A binder for this site on a DUF1801 domain-containing protein from an Actinomycetes bacterium had to satisfy mixed chemistry. Aromatic and aliphatic side chains, which gain from being covered, lay among histidines and charged groups, which are costly to strip of water without offering a polar partner.

The target sequence: MSATPEIAEYNAALEPAQRVLCERLEQIFGRAMPEATSKVWHAHPVWFIDGNPIVGYATRKDGICVLFWSGQSFATPGLKATGSFQAAEYWASPDGEIDEAKLERWLADAQRIQWNYRDIRSNRGLVKLTGF

The starting nanobody: QVQLQESGGGLVQAGGSLRLSCAASGRTDELYGVGWFRQAPGKEREFVAAILWIVDWANYADSVKGRFTISRDNAKNTVYLQMNSLKPEDTAVYYCAASDDFGDMDDYDYWGQGTQVTVSS

Folding the sequences together gives this model.
Amino acid sequence: MSATPEIAEYNAALEPAQRVLCERLEQIFGRAMPEATSKVWHAHPVWFIDGNPIVGYATRKDGICVLFWSGQSFATPGLKATGSFQAAEYWASPDGEIDEAKLERWLADAQRIQWNYRDIRSNRGLVKLTGF
Amino acid sequence: QVQLQESGGGLVQAGGSLRLSCAASGRTDELYGVGWFRQAPGKEREFVAAILWIVDWANYADSVKGRFTISRDNAKNTVYLQMNSLKPEDTAVYYCAASDDFGDMDDYDYWGQGTQVTVSS
């Protein structure tokens, strides 16, 4: 499994500790979501299923923020709601500790619980996807 | 559909600070991102900073990282650009821009009129 060139370049430009964390996140996301496509979107690595944003990460001064676009609706607890819609975040410690078991459960939720960001304009709002 | 109004430009000495504002009105509930661009005389317009409206993520051009901060005030539908440690090379017309098209990173459909920032040495 290889990173896309854009995401590899993004990670290579990070401070060493953050680079290690983000490279690990990329491996976990790719393994959990083999059907997903990925790119740097609005200057952040983001994974998409059928063009809908699922999960991404951003660097911060104090660590790495992992954001799930539909995370407020997940069955697995532990994400903190953020933004004005359905997103929720997990904060990966700057000391490199990632709760991979919890992350895998959130990624499983993310593939079956999605709000439709791709079509938010034509739907005149955020509508939950069905048929999972 | 979306109107953007910049304010806060002016003349400042090198090392100084300015805060630009971009007030958005109209169908702002459809926006994916709001950003700042700048254009110096004789140069192409360049990206400065952007914030995703939906998830409040921010990103910056390398030339401004650590000096500029983009932020959003949800209650006022306003995006700010705090510019610290200004340099003469930051002199430009600064434009606010907004996108309501999900798929394109550089597809900004709505633009403000621009505000002049001049940094004297």

All structures and binding outcomes here were computed, and none came from an experiment. Residues were numbered sequentially along each chain, not by an antibody scheme. Each variant was made from the running best, initially the starting nanobody, and compared with it.

## Variant 1: D56G and W57R

Both edits fell in CDR2, the binder's second recognition loop. D56 had no lasting contact, whereas W57 lay against the target's H44, G56, Y57, A58, L67 and W69. Predicted binding was reduced, and the variant could not be placed reliably on the target. Putting a charged arginine on this largely uncharged patch was the likely problem, although glycine may also have loosened the loop.

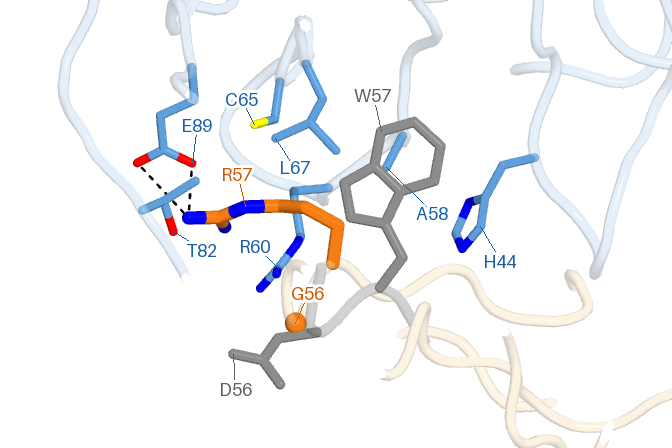
W57R and D56G near target H44, A58, R60 and L67, with old side chains in gray, new ones in orange and target residues in blue. Here and below, any dashes link polar atoms that lie close in one sampled model; the discussion ignores those that don't recur across predictions.

## Variant 2: D29T

In CDR1, D29 only grazed target F85. Replacing it with threonine left predicted binding essentially unchanged, and the edit was not kept. T29 brushed target I120 just as lightly, suggesting a peripheral position where charge mattered little.

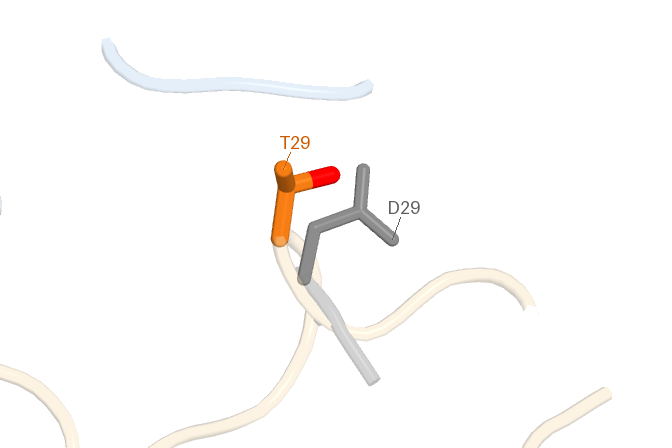
D29T, with no target residue close enough to be drawn.

## Variant 3: W57P

This edit put proline in place of the tryptophan that spanned the target from H44 to L67 and W69. Predicted affinity fell, and no dependable binding arrangement emerged. Proline offers no broad aromatic face and restricts the backbone, either of which could have hurt. The starting design remained the running best.

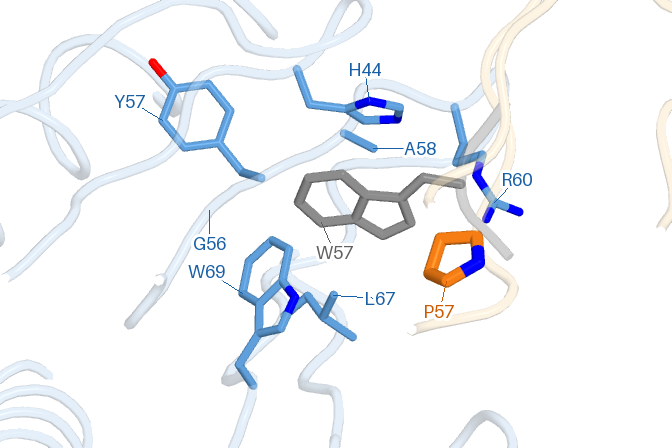
W57P beside target H44, G56, Y57, A58, L67 and W69.

## Variant 4: E30D and D104S

E30 in CDR1 had made slight contact with target R121, as had D104 in CDR3 with target H42. Shortening the first acid and neutralizing the second gave a better predicted binder, which became the running best.

Neither new residue held a consistent contact. Instead the nanobody shifted, bringing its N59 against target H44 and taking its M105 away from target H42. These contacts did not clearly explain the gain, and neither edit could be credited alone.

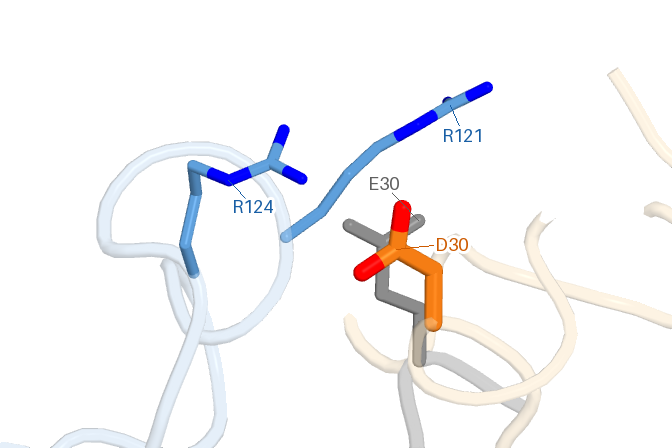
E30D with target R121 and R124.

## Variant 5: G33A, I54L and V55T

G33 in CDR1 had no regular partner. In CDR2, I54 rested on target F85 and Y117, and V55 on target L67 and W69. Predicted binding was improved, and all three edits were carried forward.

The new methyl group of A33 met target H42. L54 kept its predecessor's partners and added target I120, while T55 likewise added target A87. Elsewhere, binder K65 reached target T59, and binder M105 returned to target H42. Modest changes of shape probably made a closer fit, though their separate contributions were unknown.

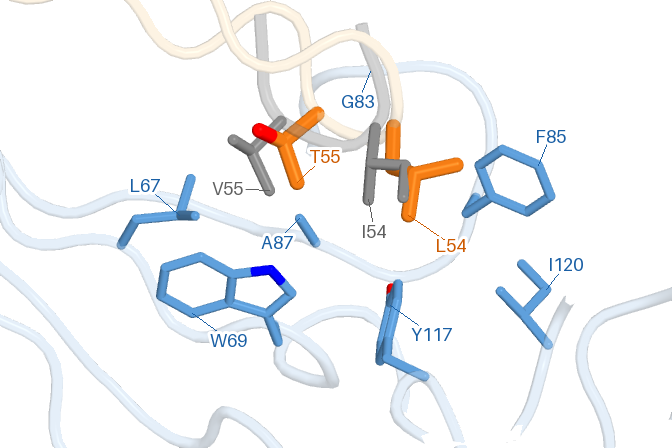
V55T and I54L among target L67, W69, F85, A87, Y117 and I120.

## Variant 6: A33H and M105F

Binder A33 sat against target H42, and M105 in CDR3 against target W41 and H42. With rings at both positions, predicted affinity fell sharply, and the edits were dropped. The complex had no reliable structure. Two bulky, rigid groups may have crowded the same target histidine, but either could have been responsible alone.

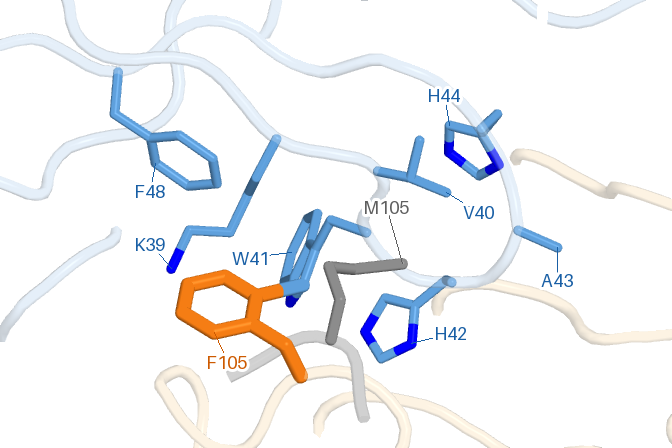
M105F near target K39, W41, H42 and F48.

## Variant 7: D101V

Valine replaced D101, a CDR3 aspartate with no sustained target contact. The predicted effect was strongly negative, and the nanobody no longer settled into a convincing position. Lost contacts could not explain this. The aspartate may have supported the shape of CDR3, a job that a branched, nonpolar side chain might do poorly.

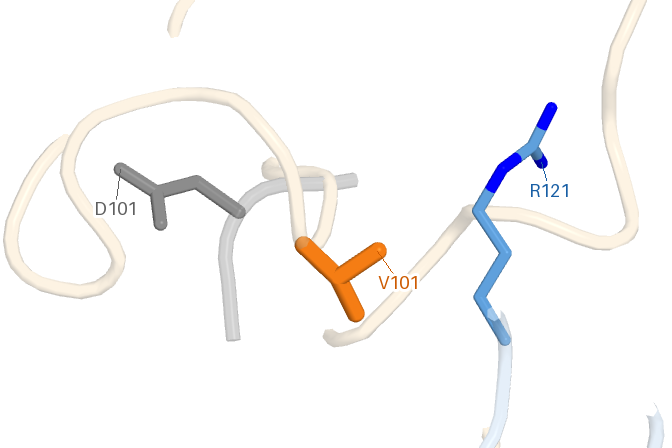
D101V with target R121.

## Variant 8: D101T and F102I

While D101 had no firm partner on the target, its CDR3 neighbor F102 nestled among target W41, P53, Y117 and R118. Editing both produced a much poorer predicted binder.

T101 only skimmed target W41 and H42, and I102 kept the ring's partners except R118. Binder L52 gained target W69, while binder M105 lost target W41. Isoleucine probably filled the space less well than a flat ring, but after D101V, losing the aspartate was also a plausible cause.

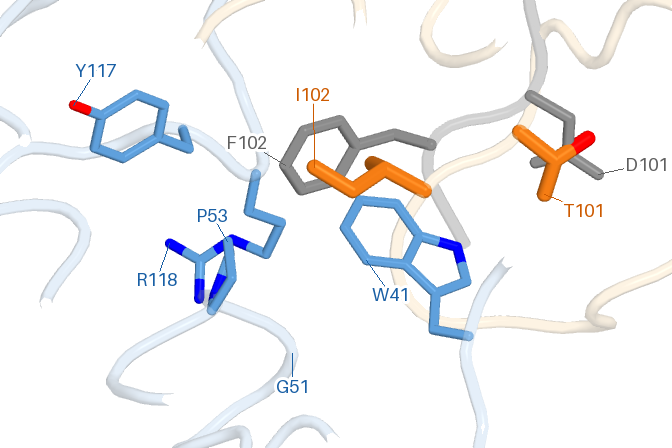
F102I and D101T with target W41, P53, Y117 and R118.

## Variant 9: D30W and G103L

Binder D30 lay against target R121 and hydrogen-bonded to it through the backbone, while G103 in CDR3 lightly touched target K39. Enlarging both left predicted binding about the same, so neither edit was retained.

W30 preserved both interactions with R121, and L103 formed a backbone hydrogen bond to K39, although binder M105 lost target H42. Backbone bonds need no particular side chain, which may explain why such large substitutions were tolerated.

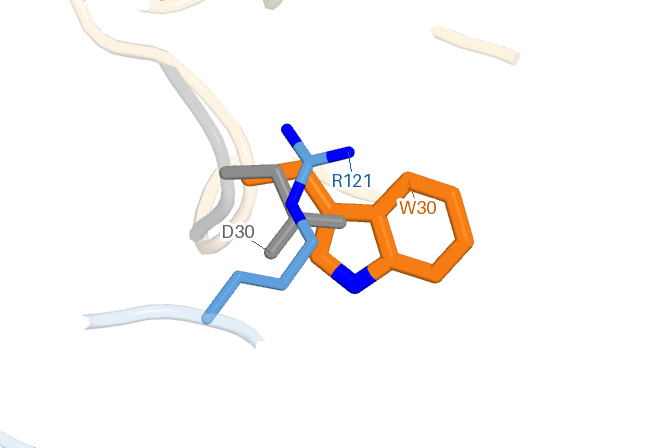
D30W beside target R121.

## Variant 10: S99I

S99, near the start of CDR3, made only glancing contact with target H42. Isoleucine there greatly reduced predicted binding and left the nanobody's placement uncertain. The larger, branched side chain may not have fitted, or the serine hydroxyl may have helped to organize the loop.

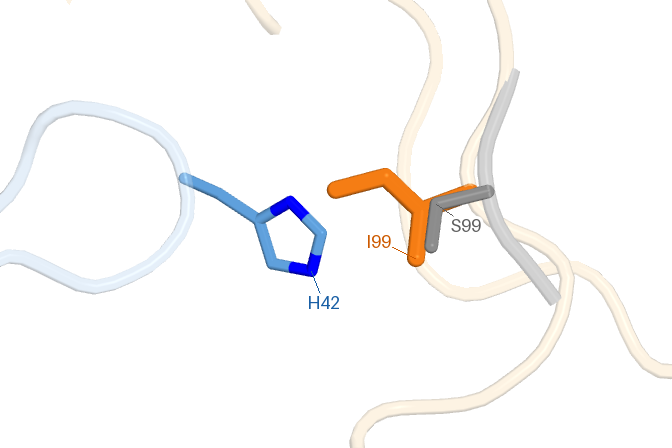
S99I near target H42, with the variant laid onto the earlier design's pose.

## Variant 11: W57F

Phenylalanine replaced the CDR2 tryptophan that covered target H44, G56, Y57, A58, L67 and W69. Predicted affinity rose substantially, making this the running best.

F57 gave up target W69, kept the other partners, reached target C65 and made a backbone hydrogen bond to target H44. Binder L52 now met target H44 and W69, while binder M105 lost target H42. The smaller ring apparently preserved aromatic packing while letting CDR2 seat more closely. Considered alongside arginine and proline, it suggested that this patch preferred a compact aromatic group.

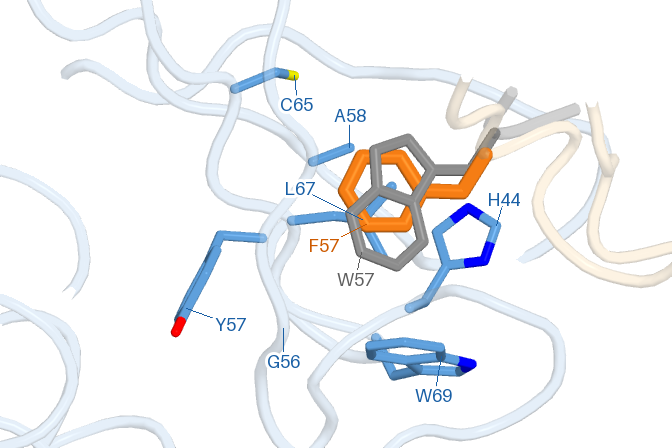
W57F among target H44, G56, Y57, A58, C65, L67 and W69.

## Variant 12: D100T and D106G

These edits removed two CDR3 acids: D100, in marginal contact with target R121, and D106, close to the similarly charged target E6. The predicted effect was roughly neutral, and the running best stood.

T100 had no persistent contact, G106 brushed target H42, and binder S99 gained a hydrogen bond to that histidine. Any relief of charge repulsion was perhaps too small to matter, or was offset by other changes in the loop.

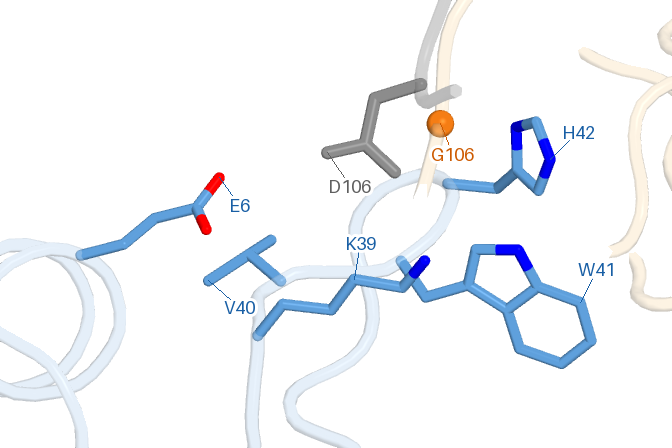
D106G with target E6, K39, W41 and H42.

## Variant 13: S104A

S104 in CDR3 had no stable contact with the target. Predicted affinity hardly moved when it became alanine, and serine stayed. A104 made a backbone hydrogen bond to target K39, but neither that bond nor the missing hydroxyl seemed to count for much.

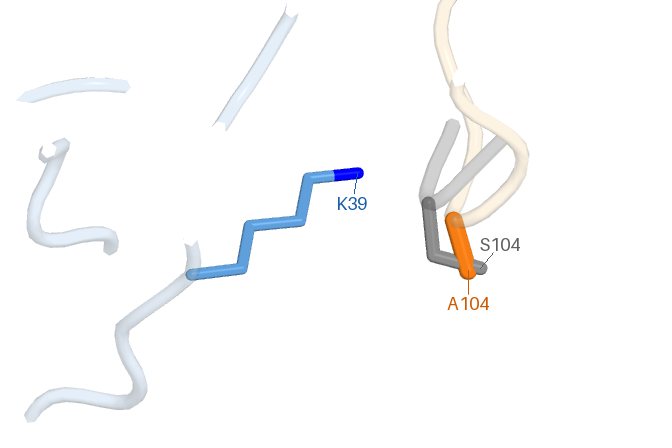
S104A beside target K39.

## Variant 14: D30S, L54S and D106G

In the running best, D30 engaged target R121 through packing, a backbone hydrogen bond and a salt bridge. Binder L54 covered target F85, Y117 and I120, and binder D106 lay near target E6. This variant was a far poorer predicted binder, with no well-defined complex.

Serine could supply neither aspartate's charge nor leucine's nonpolar bulk. Since D106G had been tolerated alongside D100T, the two serines were the likelier causes.

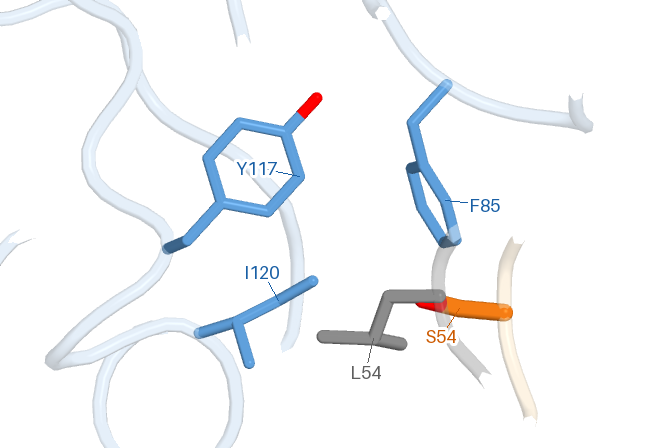
L54S with target F85, Y117 and I120, the variant superimposed on the earlier design's pose.

## Variant 15: D30S, L54S and G103I

Serines again replaced D30, the partner of target R121, and L54, which rested on target F85, Y117 and I120. Isoleucine replaced G103, whose backbone bonded to target K39. Predicted binding was severely reduced, and no trustworthy arrangement was found.

The shared serine pair was the natural suspect. Because positions 30 and 103 had accepted large residues in an earlier design, uncovering the hydrophobic patch beneath L54 seemed the strongest explanation, although no variant isolated it.

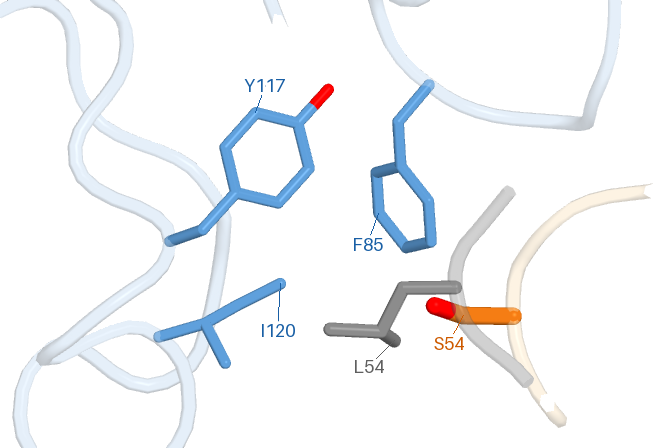
L54S near target F85, Y117 and I120, with this variant overlaid on the earlier design's pose.

## Variant 16: D101R and D106G

Binder D101 now grazed target H42, and binder D106 remained near target E6. Reversing the first charge and removing the second made predicted affinity fall steeply.

R101 just reached target R121, G106 had no lasting contact, and binder Y32 gained target W41. Repulsion between the arginines was possible, but valine and threonine at 101 had also accompanied large losses. A structural role for D101 would fit all three variants.

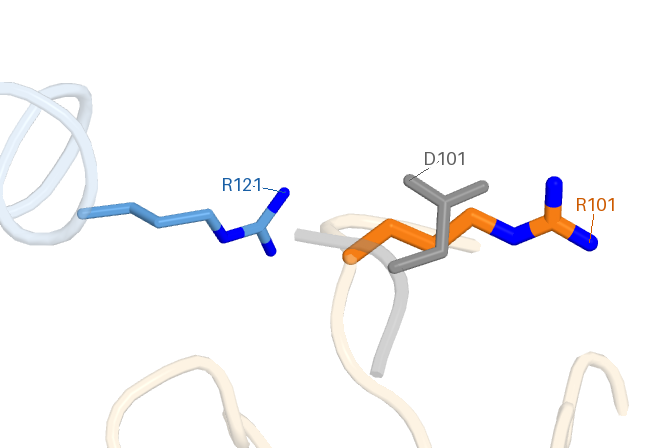
D101R with target R121.

## Variant 17: Y32H and F102L

Y32 in CDR1 leaned on target R121, and F102 in CDR3 on target W41, P53, Y117 and R118. The predicted effect of these edits was negative, and they were not kept.

H32 touched target W41 and R121 only faintly. L102 retained target W41 and R118 but lost P53 and Y117. The thinner packing probably outweighed a new hydrogen bond from binder N59 to target T59, though the two edits could not be separated.

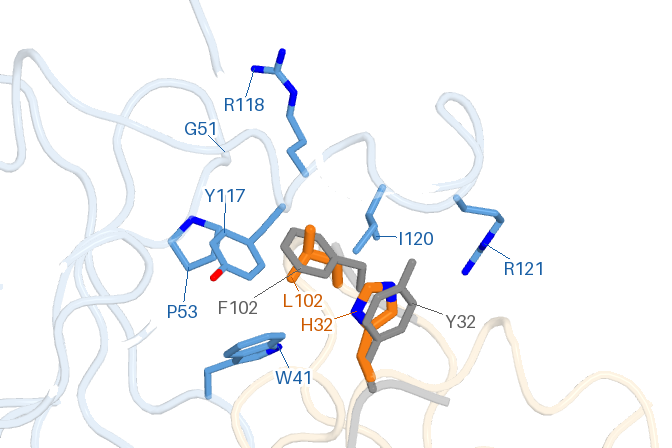
F102L and Y32H with target W41, P53, Y117, R118 and R121.

## The final design and what the target favored

The overall best was variant 11, carrying E30D, G33A, I54L, V55T, W57F and D104S. It was a far better predicted binder than the start, and its interface was modelled with confidence.

Its sequence: QVQLQESGGGLVQAGGSLRLSCAASGRTDDLYAVGWFRQAPGKEREFVAAILWLTDFANYADSVKGRFTISRDNAKNTVYLQMNSLKPEDTAVYYCAASDDFGSMDDYDYWGQGTQVTVSS

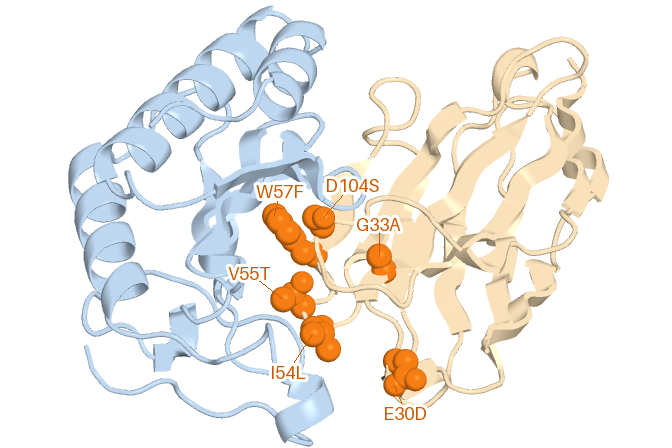
The whole final complex, with the target in pale blue, the binder in pale orange and side chains that differ from the start as orange spheres.

The predictions favored an interface centered on CDR2. The clearest preference was for phenylalanine at binder position 57, against target H44, C65 and L67. Nearby, binder L52 covered target W41, H42, H44 and W69, nonpolar L54 met target F85, Y117 and I120, and small T55 fitted against target L67, W69 and A87. Binder N59 added hydrogen bonds to target Y10, A43, H44 and T59.

Beyond CDR2, they favored keeping aromatic F102 against target W41, P53, Y117 and R118, with binder D30 and Y32 on target R121 and a small A33 on target H42, though these preferences rested on combined edits. Binder positions 29, 30, 100, 103, 104 and 106 each tolerated at least one substitution.

The predictions argued against proline at binder position 57, a bulky isoleucine at 99, and replacing D101, despite the scant target contact at those last two positions. Less directly, they disfavored arginine at 57, serines at 30 and 54 together, aliphatic replacements for F102, and paired rings at 33 and 105.